# Minibinder variants against a MarR family regulator

The target was a DNA-binding MarR family transcriptional regulator from Nocardioidaceae.

Target sequence: MGRQDDLDEVEALTGRVERLTADLRIDAMVASELSIQQLKVLTLAVHRSPVTAHDVAETLGVSAATVSGLVGRLVDRDLLVQEPDPRDGRARRLRATEAGQDALEEVASFHLQQSRELLERMTDEEIAALRVSMGGLERAIRETVDAQKAVRGV

Starting binder sequence: MTDSLRKFLRIFVKVQHYYFGVDDNAFLDAEDAGDDARMIKIVSDAVKKHGSEEDRENFEALMKEFAESDNPVAEVKRKALEALKKIFQEALNQ

Predicted structure:
């Protein structure tokens, strides 16, 4: 009774929180000067490192010329750098700079747990409980990732 | 098209892609080809699919406004934001 009811309530609360934060996310998207494709490149560079321009082109379904233009603009804005690939000195990997990570987080980080301002509105008891819950979620995500690798890694 | 209308459409498709899965590669291809009508159609179709009739009428009025004159970027953003919030809050409250 308790555990299943708690899971159902967590799912319902998650939905309500997403609805309340939709305005905040739309605000951030509208304010950002980054295009959809620039945001996608930054996302790959932050979360799928190491990543090459070829990986980006394949993942986004766009031409190499389009990726070259996107990367060039992000490099010109100091949001991305190209680094030599240690495996092949002629190949280049993409890495988000600190500014690039910040720019992505401004648009992508309106999850409640990632907003310092929202967290500061919570009670001490709520923060203590959130810390425990986020630790449990991190572990569950790692276990899920590991399970997926075992299935695909055969 | 004017810079204002292009900015307006770019803002709309960015949000529409996130919430409704609008094909952003198709929008990018249209923009690269200079195919203004296709850019407009991609965004307009999503407004017709997900917005009320009032939302559609407001969207068409904003497109006409921005097509006929350049506006400060802040005004384009403000009006796009207002229109998008209305559409997506209605959709989220289903």

All structures and binding outcomes described here were computed predictions, with no affinity measurements to back them.

## Helices 1, 2 and 5 of the binder

The first variant combined K14->V, Y18->W and N25->F, and the predicted effect was strongly negative. Binder K14 had hydrogen-bonded to the backbone of target M29, S32 and L34, Y18 had rested against target R25 and M29, and N25 had bonded to target Q37 and the L60 backbone. Valine and phenylalanine side chains cannot form such bonds, but the variant could not be placed reliably, and no single mutation could be blamed.

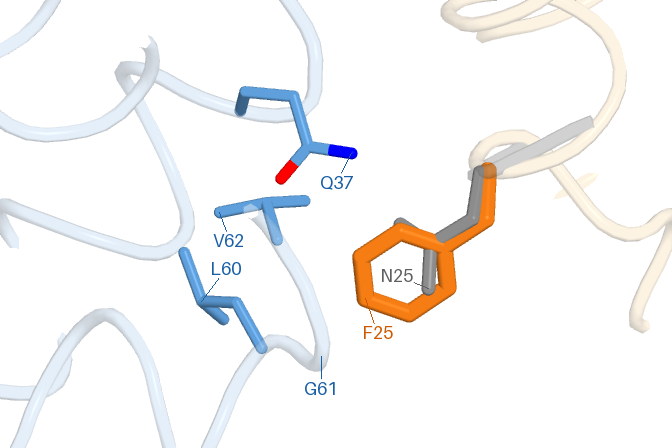
N25->F overlaid on the parent's pose near target Q37, L60 and V62, with the old side chain gray, the new one orange and target residues blue. Dashes in these pictures mark polar contacts in a single prediction; only those that persist from model to model count as bonds in the text.

With K14->N, K77->R and L92->P, predicted affinity fell sharply. Binder K77 had formed a salt bridge with target E33, and L92 had leaned on target R19. No dependable complex emerged. Asparagine may have been too short to replace K14, and proline may have distorted helix 5.

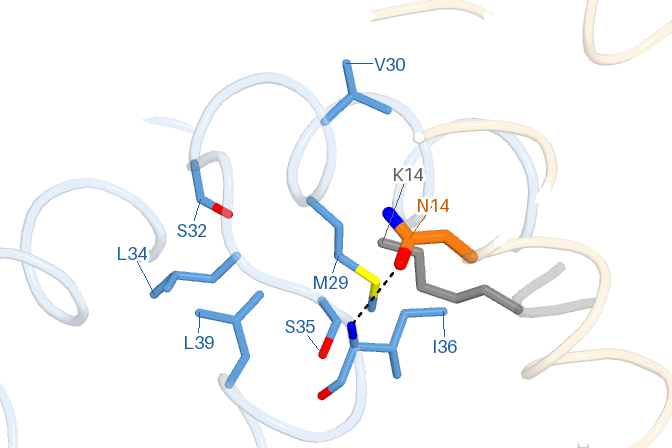
K14->N beside target M29, S32 and L34.

N93->D alone came out behind in the prediction. Binder N93 had only grazed target R19, and the variant's placement was uncertain. An acid might be expected to suit a nearby arginine, so the contacts did not explain the loss.

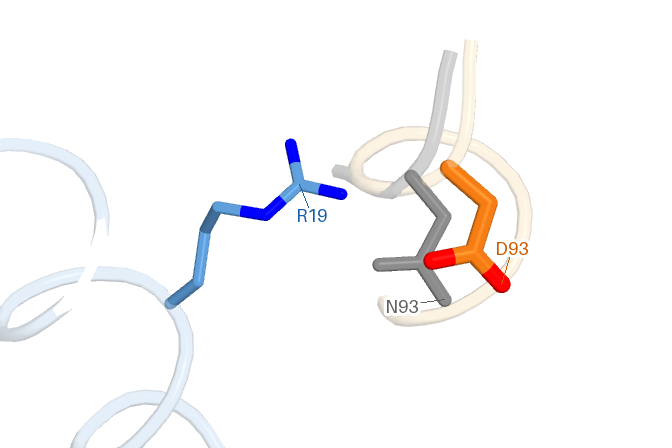
N93->D overlaid on the parent's pose near target R19.

Together, K7->R, L81->A and F88->V greatly increased predicted affinity, and this variant replaced the start as the parent sequence. Binder R7 kept the salt bridge to target E33, and V88 still touched target I26. A81 retained target V30 but gave up I26 and D27, while binder Q89 gained a hydrogen bond to the backbone of target R19. Smaller side chains may have let helix 5 settle better, though no mutation was tested separately.

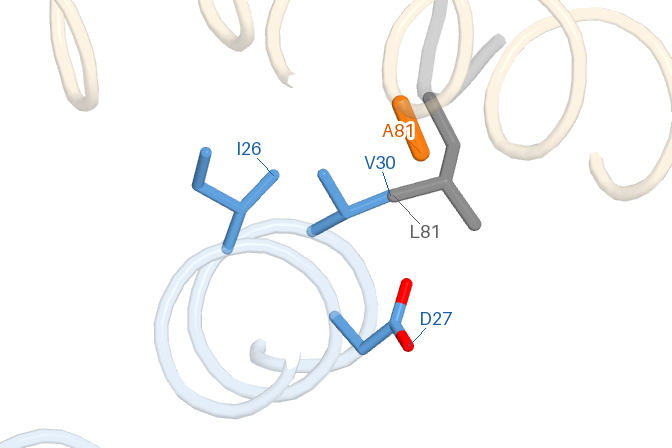
L81->A facing target I26, D27 and V30.

The combination of K14->I, V15->Y and K85->N fell far behind in the prediction. In the parent sequence, binder V15 had sat against target I26 and M29, and K85 had paired with target D27. Without a trustworthy pose, crowding by tyrosine and the loss of both lysines' polar contacts remained only possible causes.

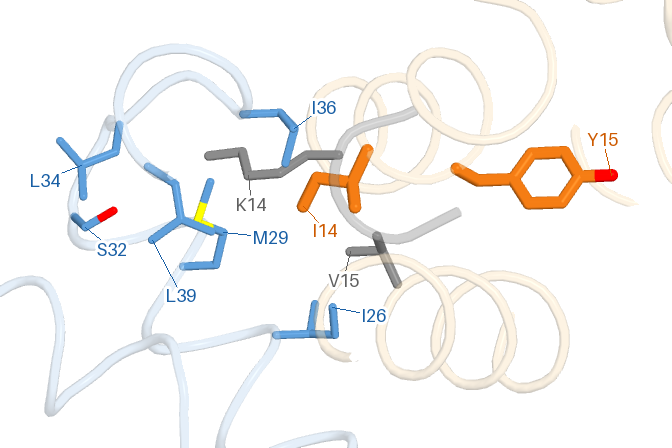
K14->I and V15->Y near target I26, M29, S32 and L34.

N93->T left predicted affinity essentially unchanged and was not kept. In this parent sequence, binder N93 hydrogen-bonded to target R19. Threonine simply lay against the arginine, suggesting that the bond was dispensable.

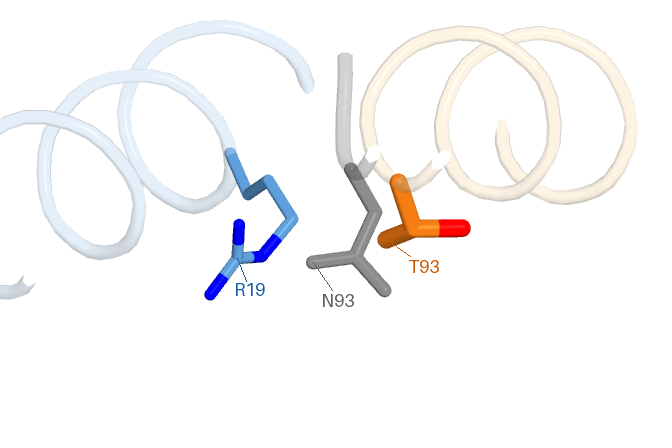
N93->T next to target R19.

The predicted effect of L28->F was neutral. Binder L28, on helix 2, had touched target Q37, whereas phenylalanine found no lasting partner. That contact apparently contributed little.

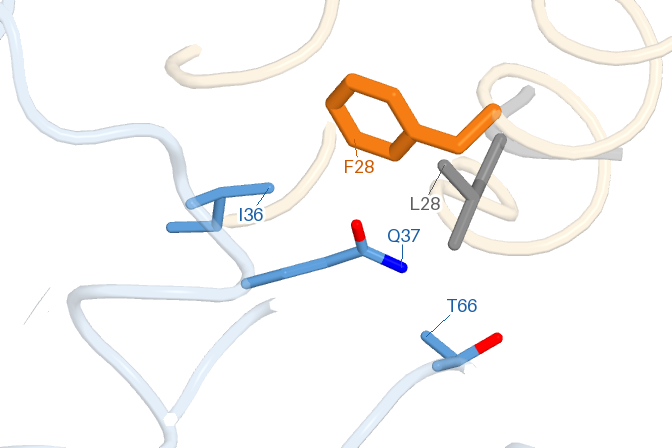
L28->F near target I36, Q37 and T66.

## Around target I26, M29 and V30

A variant carrying I11->L, V13->W and A81->F came out far behind in the prediction. Binder L11 preserved the contact with target V30, and W13 made no stable contact. F81 reached target I26 and D27 as well as V30, while binder K85 lost its packing against I26 and its salt bridge to D27. The ring may have displaced the lysine, although the other mutations could also have mattered.

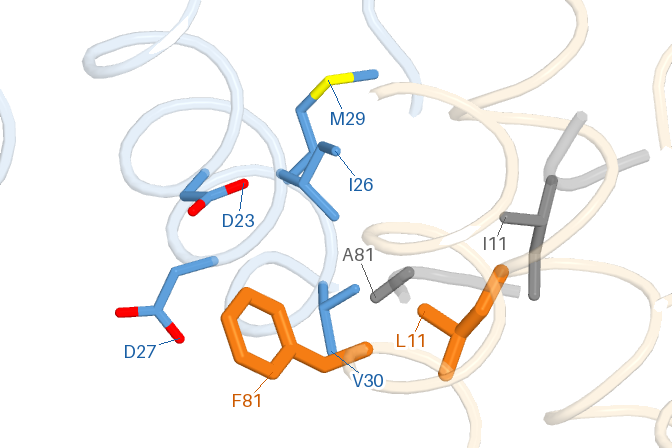
A81->F and I11->L around target I26, D27 and V30.

Predicted affinity decreased steeply with K14->V, Y18->W and A81->N. No reliable pose was found. The mutations removed the amine that bonded to the target backbone, replaced a tyrosine that now hydrogen-bonded to target R25, and put a polar amide where alanine had met target V30. Any of these could have contributed.

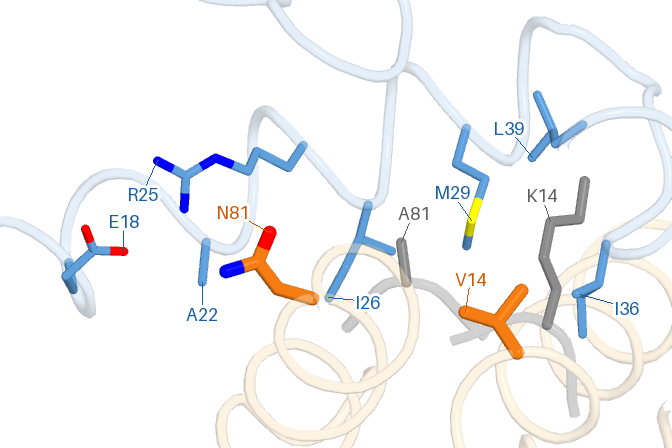
K14->V and A81->N with target R25, I26, M29 and I36.

Y18->A came out level in the prediction and was not carried forward. Alanine lost the hydrogen bond and packing with target R25 but still touched M29, so a large ring seemed unnecessary here.

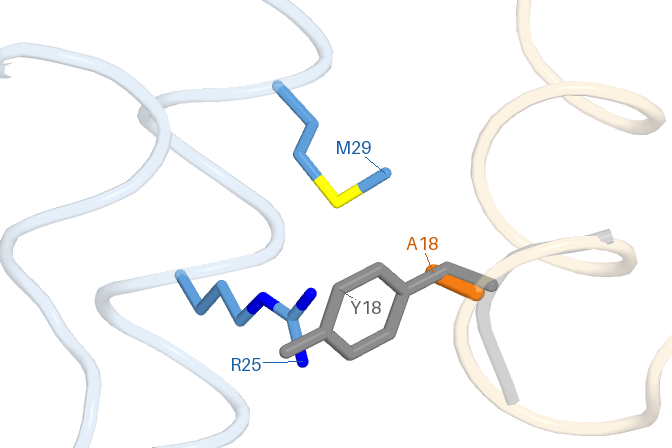
Y18->A beside target R25 and M29.

For K85->Y, predicted affinity held steady, and the parent sequence stayed as it was. Tyrosine still lay against target D23 and I26, and exchanged the salt bridge to D27 for a hydrogen bond. Elsewhere, binder R7 and D24 lost their salt bridges while L28 and L84 gained packing, changes that may have balanced out.

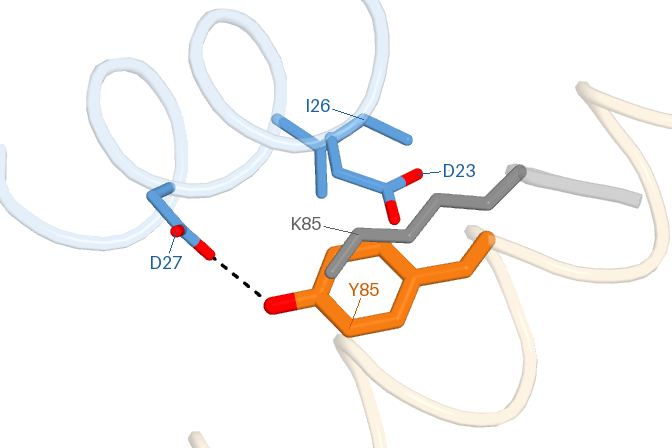
K85->Y facing target D23, I26 and D27.

L84->F had a negative predicted effect. Both side chains only brushed target I26. Farther away, binder D24 lost its salt bridge to target K40 and binder E31 gained one to target R73. The larger residue may have altered the binder's own packing, since its direct contacts offered no explanation.

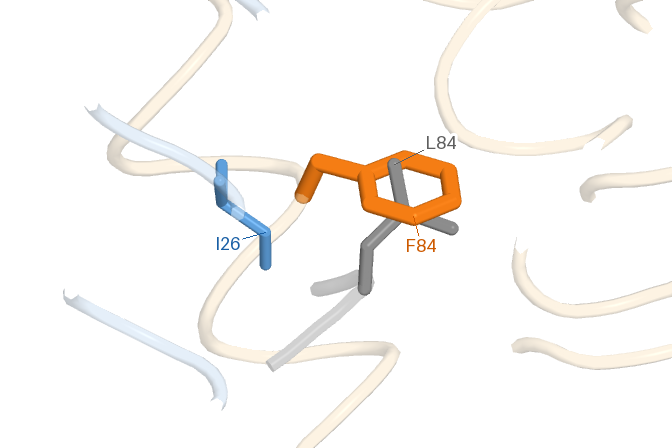
L84->F near target I26.

H17->P caused a large decrease in predicted affinity. Binder H17 had packed against target I36 and K40 and hydrogen-bonded to the latter, and the variant had no credible docked position. Proline lacks the backbone NH that a helix needs, so it plausibly disrupted helix 1 besides removing those contacts.

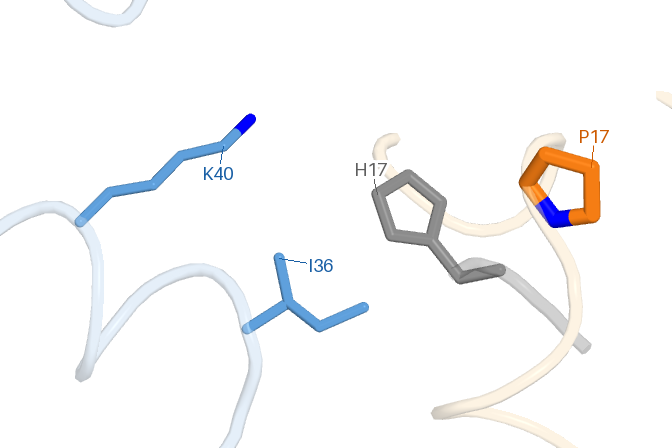
H17->P beside target I36 and K40.

The predicted effect of Y19->R was strongly negative. Binder Y19 had hydrogen-bonded to target R25 and covered I26. The variant could not be positioned with confidence, but a positive charge would probably be a poor fit beside an arginine and a hydrophobic side chain.

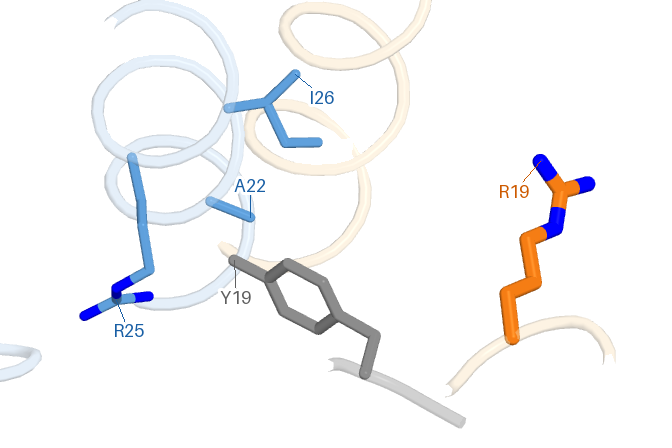
Y19->R overlaid on the parent's pose near target A22, R25 and I26.

L84->I finished behind the parent sequence in the prediction. Contact with target I26 stayed marginal, yet binder D24, K77 and A81 lost interactions with target K40, A31 and V30, respectively. As with phenylalanine, the cost appeared indirect, perhaps because leucine's shape better supported the helices.

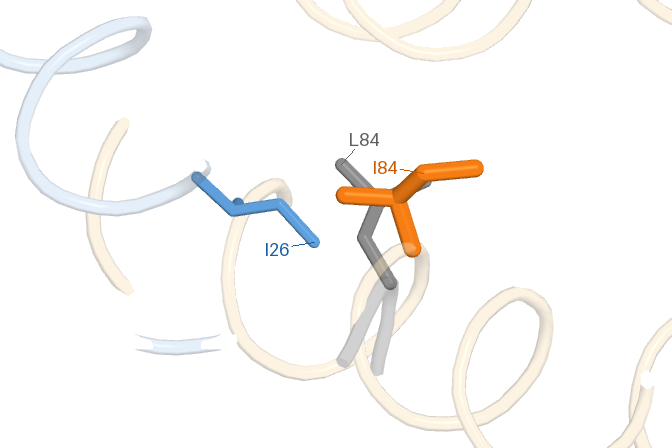
L84->I near target I26.

Y19->I made no appreciable difference to predicted affinity and was not retained. Isoleucine gave up the bond to target R25 but packed against I26 and M29, while several other contacts shifted. Set beside the arginine result, this suggested that hydrophobic packing mattered more at binder position 19 than the hydrogen bond.

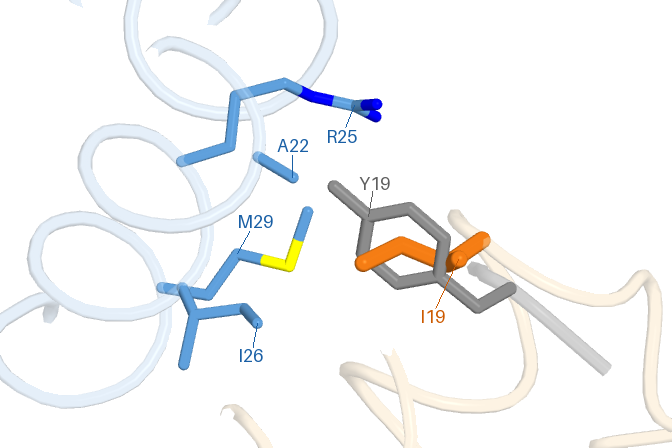
Y19->I among target R25, I26 and M29.

## Helix 2 and the surface around target Q37

With V13->A, L28->Q and R38->K, the predicted effect was neutral, and the parent sequence was kept. Binder Q28 lay against target Q37 as leucine had, and neither A13 nor K38 of the binder held a steady contact. Little changed at the interface, which fitted the outcome.

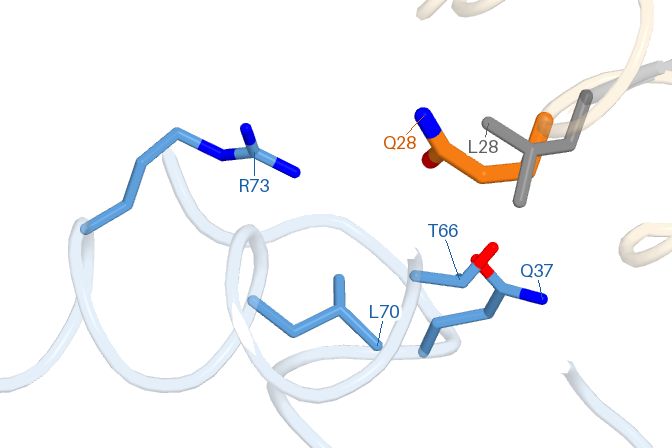
L28->Q near target Q37, T66, L70 and R73.

D24->E increased predicted affinity and entered the parent sequence. Binder D24 had touched target I36 and formed a salt bridge with K40. Glutamate gave up that bridge, lay along target S35, I36 and Q37, and hydrogen-bonded to the backbone of I36 and Q37 and to the Q37 side chain. Binder H17 also gained a bond to target Q37. The extra methylene probably let the carboxylate reach the free backbone NH groups at the start of a target helix.

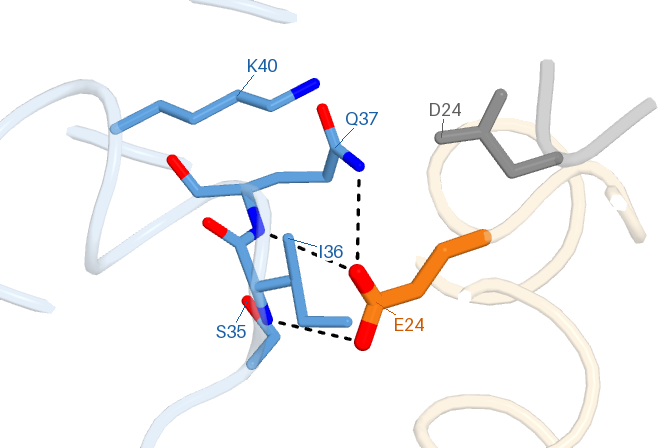
D24->E beside target S35, I36, Q37 and K40.

## The whole interface

The best design carried K7->R, D24->E, L81->A and F88->V. It came out far ahead of the start in the prediction, with a confidently modelled interface.

Final binder sequence: MTDSLRRFLRIFVKVQHYYFGVDENAFLDAEDAGDDARMIKIVSDAVKKHGSEEDRENFEALMKEFAESDNPVAEVKRKAAEALKKIVQEALNQ

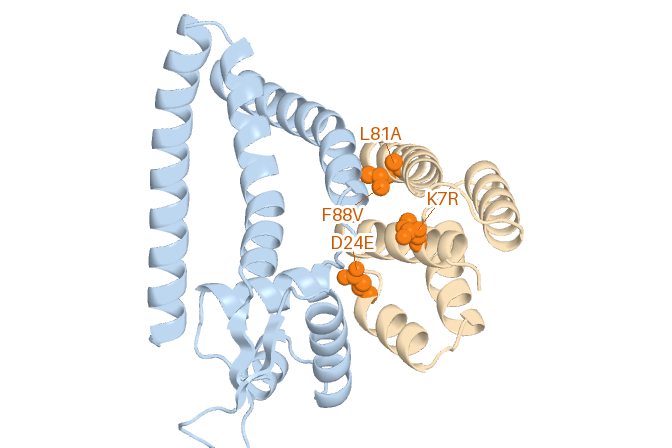
The final complex, with the target pale blue, the binder pale orange and side chains that differ from the start as orange spheres.

The predictions favored a binder that covered target I26, M29 and V30 with hydrophobic side chains, here I11, V15, V88 and either tyrosine or isoleucine at position 19. On helix 5 they favored the compact A81 and V88, introduced together with R7. Polar contacts surrounded this patch: binder R7 and K77 paired with target E33, K85 paired with target D27, and glutamate was preferred to aspartate at binder position 24, where it reached the backbone of target I36 and Q37. Binder K14 also bonded to the target backbone and looked worth keeping, since every variant lacking it fell far behind, although each carried other mutations too.

Binder positions 18, 28 and 85 accepted some quite different side chains. The predictions disfavored proline at 17, arginine at 19, aspartate at 93, phenylalanine or isoleucine at 84 and, less certainly, a bulky ring at 81.